Student: The target, a Roadblock/LAMTOR2 domain-containing protein from unclassified Chloroflexota, has this sequence: MKEVQRIIRELGASEGFSTVVLTDASGLPMATSEDFEAAQALAAIVAEVLRVAQRAGERLDMTDLTEIMLLSQDAQRGVLYRQFQAGERHLVLAMVIQPNHAYWQATSQIIQQIQQLLWK

The starting minibinder has this one: MSEELEKELEEIRKRFLKAKSELLKAIRKYAENPTEETRKEVAEAAKKFSKVFREAAELYEKIFDQ

Where do they meet?

Tutor: The binder's two helices cover a target loop, S26 to P29, and the helical surface from F36 to A44. Binder F16 and Y60 rest against the loop, F53 spans loop and helix, and R13 forms a salt bridge with target D24. All structures and binding effects here are computed from models rather than measured.

Student: Taking that design as the baseline, what does the mutation E61A do?

Tutor: Predicted affinity is about the same. Binder position 61 trades contact with target Q5 for a faint touch on M1, suggesting that the Q5 contact matters little. The baseline stays, since only improvements carry forward.

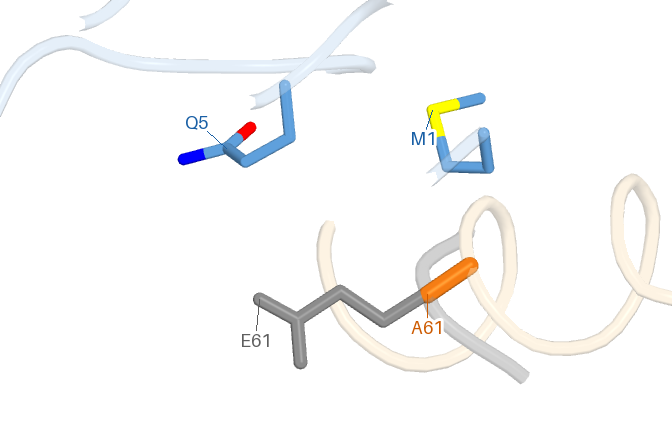
E61A near target M1 and Q5, with the old side chain gray, the new one orange and target residues blue. In every panel, a dashed line is a polar contact in that particular model; some don't hold up in repeat predictions, and the text doesn't count them.

Student: What about F16N+F53Y+R54M?

Tutor: Predicted affinity hardly moves. N16 retains only target L28, Y53 only P29 and Q40, and M54 leaves F36. New hydrogen bonds, from binder K20 to the target's A44 backbone and binder Y60 to target D24, may compensate.

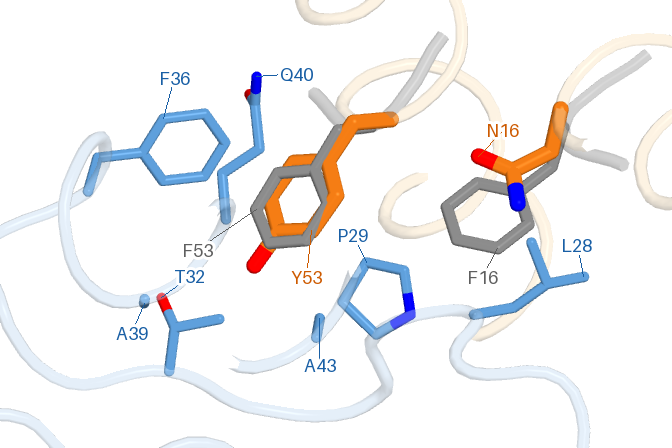
F53Y and F16N with target L28, P29, F36 and Q40.

Student: And F16V+Y60H+F64A?

Tutor: Predicted affinity is lower. The original rings cover target G27 to M30 and M1, whereas the mutant cannot be placed reliably. Lost hydrophobic bulk is a plausible cause.

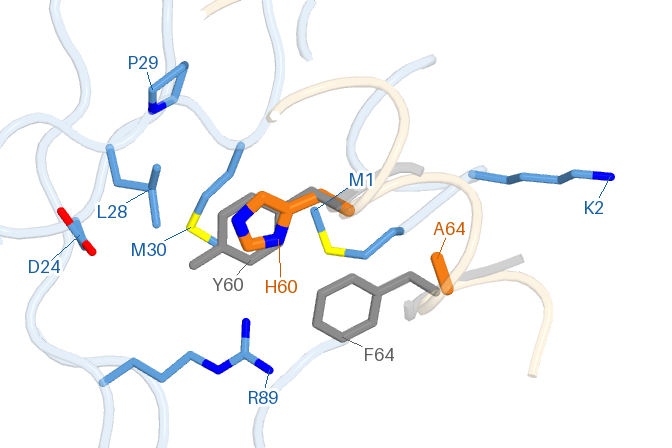
Y60H and F64A with target M1, L28, P29 and M30.

Student: How does K40R fare?

Tutor: It leaves predicted affinity essentially unchanged. Neither side chain at this second-helix position steadily contacts the target.

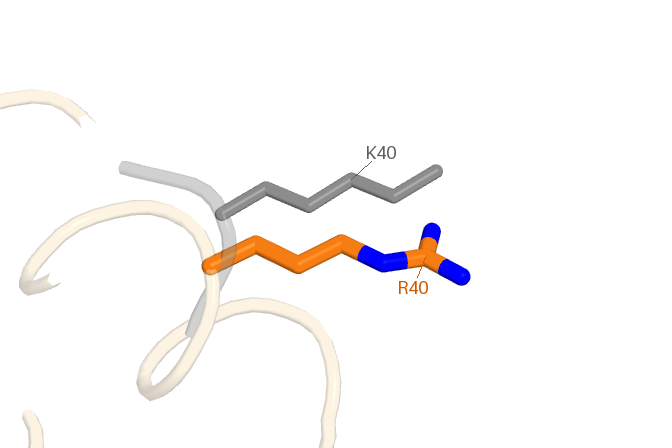
K40R, with no target residue close enough to draw.

Student: What happens with F53E+Y60F+F64D?

Tutor: The result is lower predicted affinity, with no dependable binding arrangement. Charges replace rings that met target P29, F36 and M1, and burying carboxylates there is probably costly, though no mutation is tested separately.

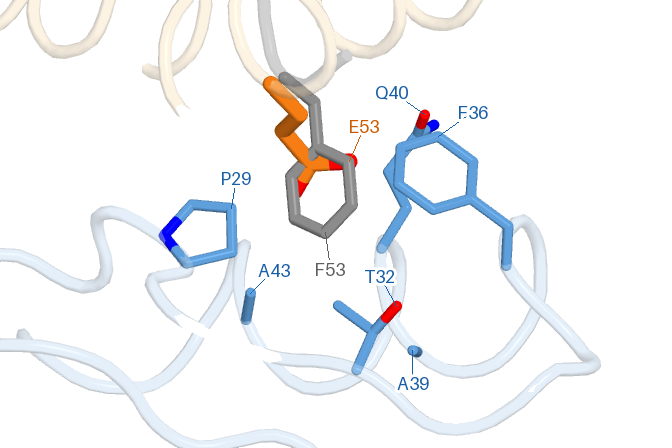
F53E among target P29, F36, Q40 and A43.

Student: What does A46K do?

Tutor: Predicted affinity is higher, so A46K joins the baseline. Neither residue at this second-helix position has a steady target partner here, so direct contact doesn't explain it. Elsewhere, binder R13 and Y60 gain hydrogen bonds to target S26 and D24 respectively, while binder K20 loses its bond to the S26 backbone.

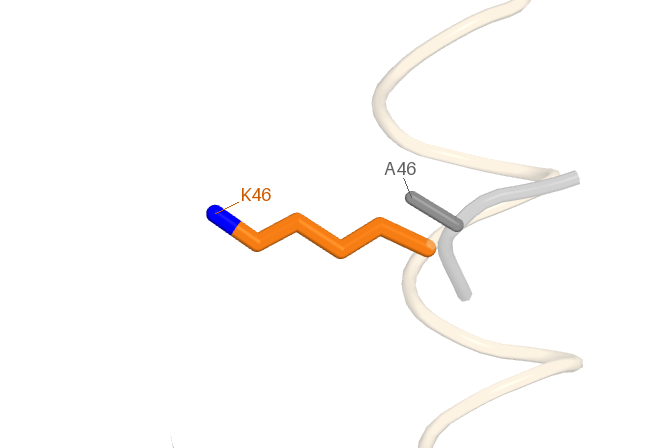
A46K, with no target residue within drawing range.

Student: And F53A+R54G+F64G?

Tutor: Predicted affinity is far lower, and the binder's placement becomes uncertain. The round strips away side chains lying against target F36, along with F64, which now reaches target M1, M30, R89 and L118. The glycines may also loosen the helix.

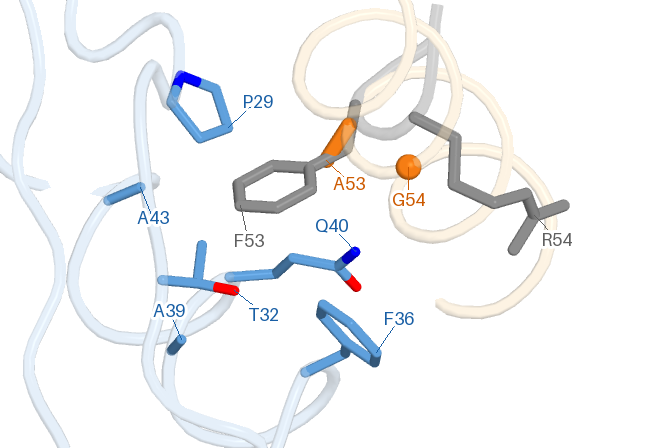
F53A and R54G with target P29, F36 and Q40.

Student: What comes of A57L?

Tutor: It gives higher predicted affinity and is kept. Alanine meets only target P29, while leucine extends from the second helix to strand residues M30, A31 and T32 too. It probably fills spare room, although binder F53 gives up T32.

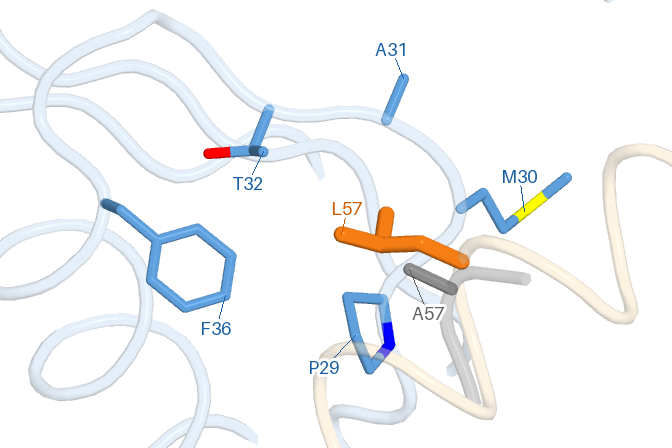
A57L beside target P29, M30, A31 and T32.

Student: How about R54N?

Tutor: There is no clear change in predicted affinity. Asparagine only grazes target F36, so arginine's fuller contact with that ring seems dispensable.

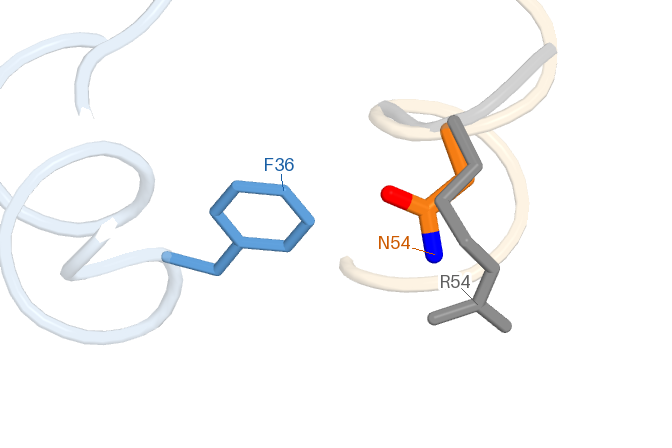
R54N beside target F36.

Student: And the round with F16S+K46N+L57T?

Tutor: Predicted affinity is much lower. Small, polar S16 and T57 largely withdraw from the target's loop and strand. Binder K46, which in this baseline forms a salt bridge with target E37, gives way to an asparagine hydrogen-bonded to target Q40. Any of these could contribute.

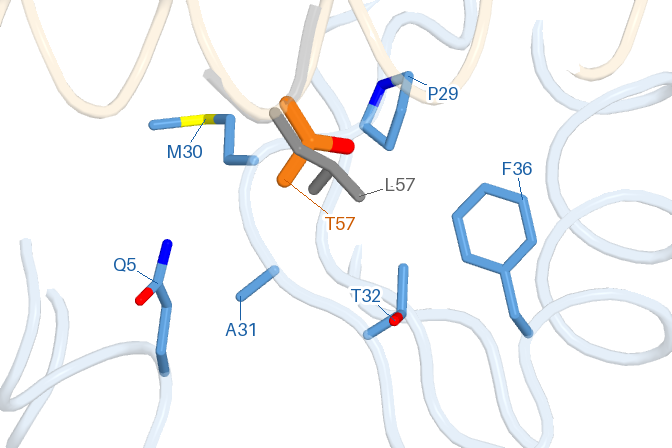
L57T with target Q5 and P29 to T32.

Student: What does E61P do?

Tutor: Predicted affinity stays about level. Position 61 goes from brushing target M1 to resting on it, and binder D65 bonds to M1's backbone, but binder Y60 loses its hydrogen bond to target D24. These changes may cancel.

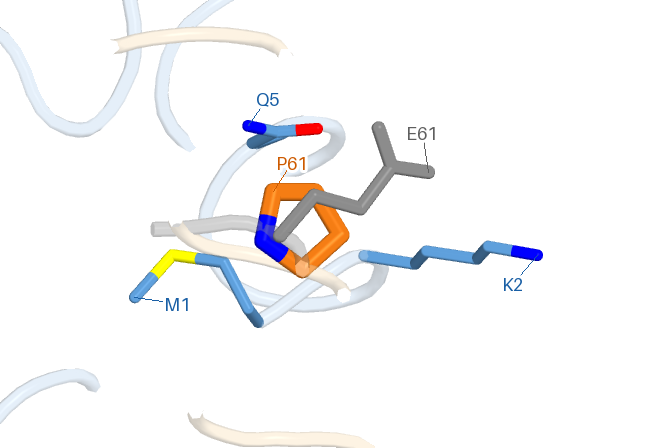
E61P near target M1, K2 and Q5.

Student: What about F16I?

Tutor: Here predicted affinity is lower. Phenylalanine spans target G27, L28 and P29, whereas isoleucine reaches only L28. A broad ring seems to suit this loop, though coverage can't be the whole story, since F16N loses the same contacts in a neutral combination.

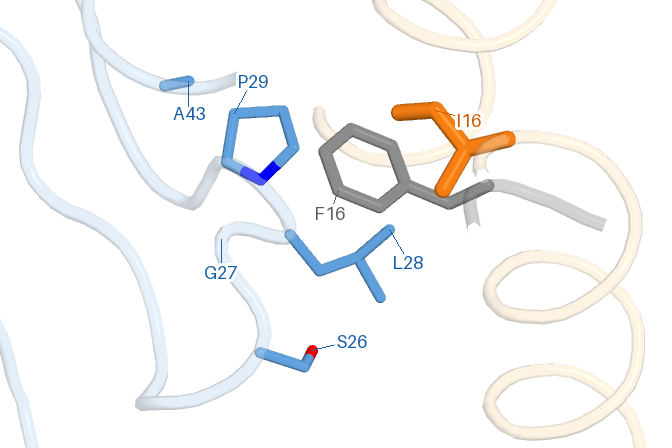
F16I against target S26 to P29.

Student: And I12V+L24F+L59V?

Tutor: Predicted affinity is higher, and all three enter the baseline. On the first helix, V12 preserves contact with target L28, and F24 settles against target A44, which leucine only skimmed. Position 59 stays off the interface, while binder K20 gains a hydrogen bond to A44's backbone. A closer fit around A44 may help, but the credit can't be divided.

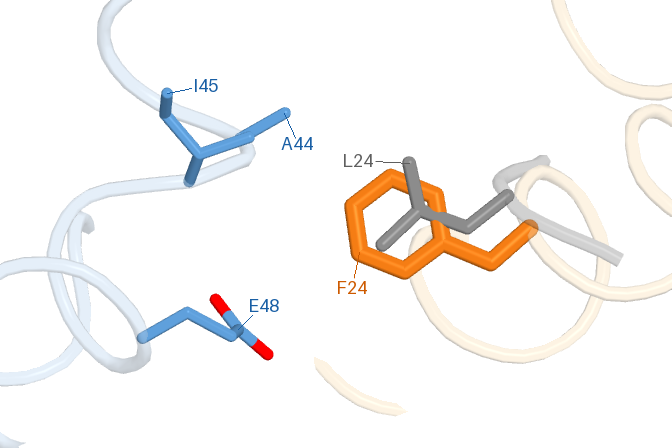
L24F near target A44, I45 and E48.

Student: How does I27L+T35S+R39A fare?

Tutor: Predicted affinity is similar. These positions, in the binder's helices and connecting loop, lack lasting target contacts before and after.

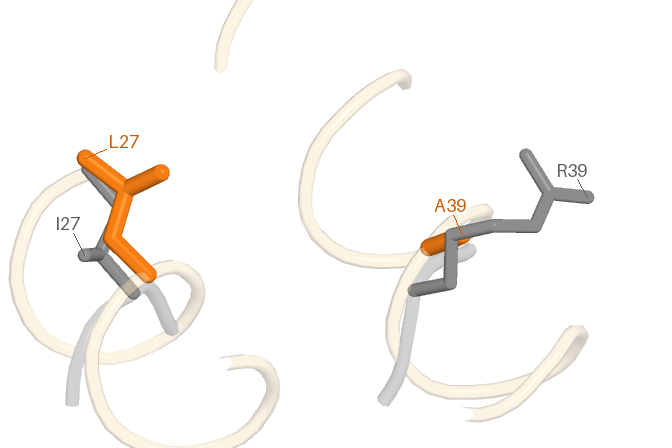
I27L and R39A, with no target residue near enough to show.

Student: And E6R?

Tutor: Reversing this charge makes little difference to predicted affinity. Neither residue engages the target from this spot on the first helix.

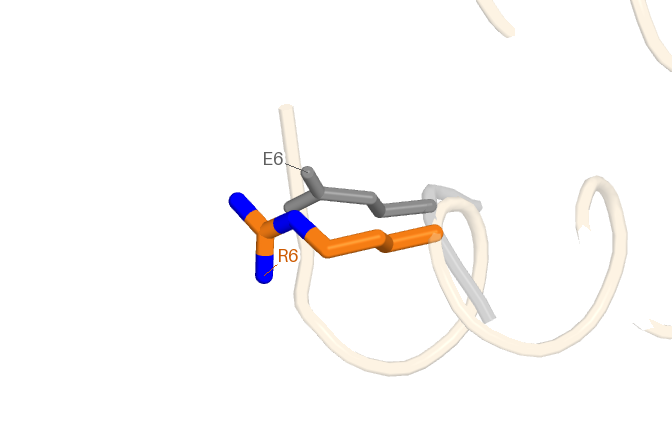
E6R, with no target residue in drawing range.

Student: What happens with F16M+S50P+I63M?

Tutor: Predicted affinity comes out lower. M16 keeps target G27 and L28 but misses P29. P50 touches target Q40 without serine's hydrogen bond and may distort the second helix. Position 63 only brushes target R89 either way.

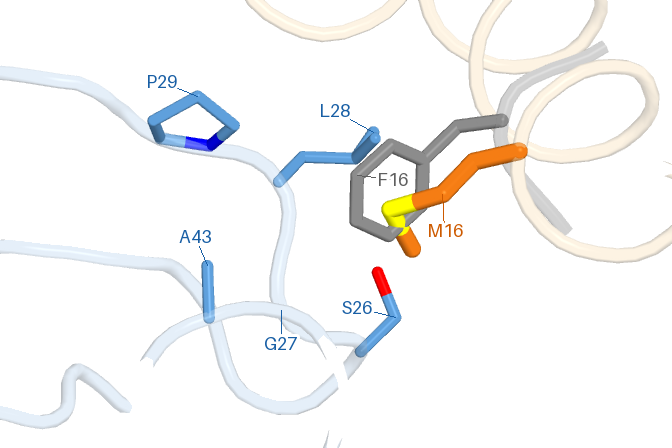
F16M beside target G27, L28 and P29.

Student: What about L17I+F24P+F64H?

Tutor: That round has far lower predicted affinity. I17 loses a slight touch on target S26, P24 leaves A44, and H64 keeps M1 but loses M30, R89 and L118. Binder K20 also loses its hydrogen bond to target A44 and a salt bridge with E48. Proline may disturb the first helix, and the more polar histidine may suit F64's mostly hydrophobic patch poorly.

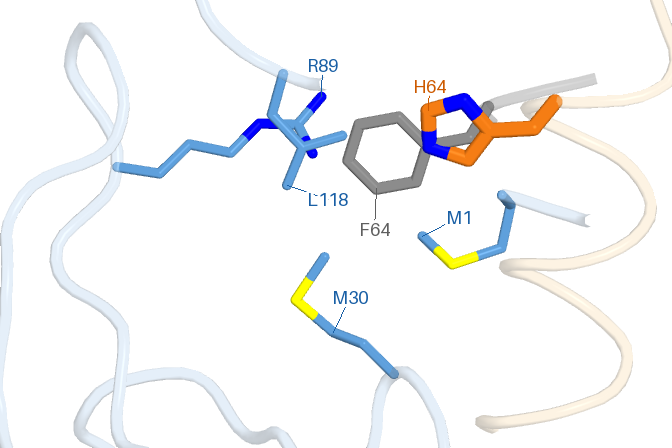
F64H with target M1, M30, R89 and L118.

Student: And F16W+R39A+E61A?

Tutor: Predicted affinity is roughly unchanged. W16 preserves the loop contacts, adding target A43 and a hydrogen bond to the S26 backbone. Position 39 stays clear of the target, and 61 still just grazes M1. The larger ring appears tolerated, but extra contacts bring no evident gain.

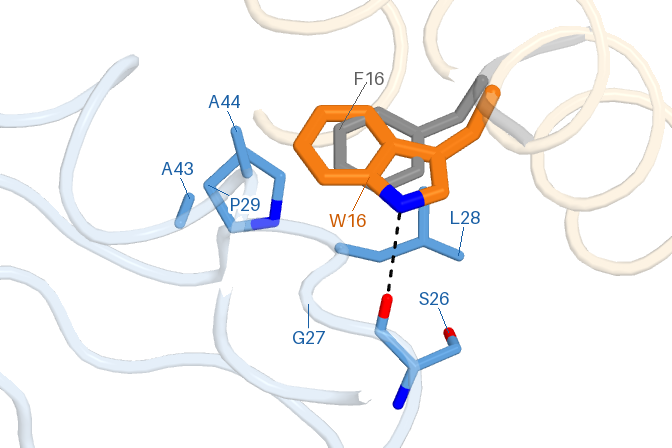
F16W with target S26 to P29 and A43.

Student: What does I27L do alone?

Tutor: Predicted affinity holds steady. One hydrophobic side chain replaces another on the first helix, neither making consistent target contact.

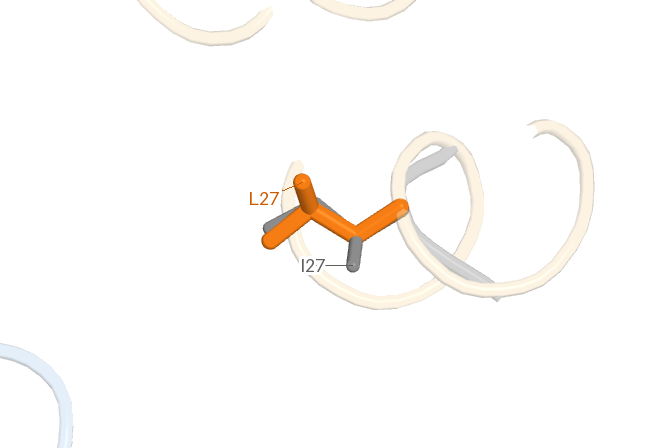
I27L, with no target residue close enough to appear.

Student: Which design is best overall?

Tutor: The one carrying I12V+L24F+A46K+A57L+L59V, with a confidently modelled interface and far higher predicted affinity than the start: MSEELEKELEEVRKRFLKAKSELFKAIRKYAENPTEETRKEVAEAKKKFSKVFREALEVYEKIFDQ

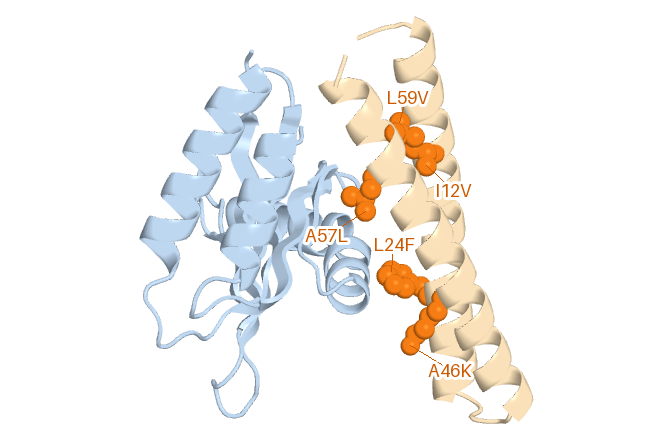
The final complex, with the target pale blue, the binder pale orange and side chains that differ from the start as orange spheres.

Student: So what does this target want from a binder?

Tutor: The predictions favor broad hydrophobic cover of its G27 to T32 stretch and neighbouring helix. The clearest evidence at the interface is for leucine over alanine at binder position 57 and phenylalanine over isoleucine at 16, where tryptophan also seems acceptable. Combined mutations suggest keeping aromatic rings at 53 against target P29 and Q40, at 60 over the loop, at 64 by M1, M30 and L118, and at 24 against A44.

Around that core, the favored design pairs binder R13 with target D24 and S26, Y60 with D24, K20 with A44 and E48, and S50 with Q40. Lysine at binder position 46 is favored too, for less certain reasons.

The predictions argue against shrinking several core side chains together or making them acidic, and against the combinations placing proline at 24 or 50, although proline is tolerated at 61. The substitutions tried at binder positions 6, 27, 35, 39 and 40, away from the target, offer no clear predicted benefit.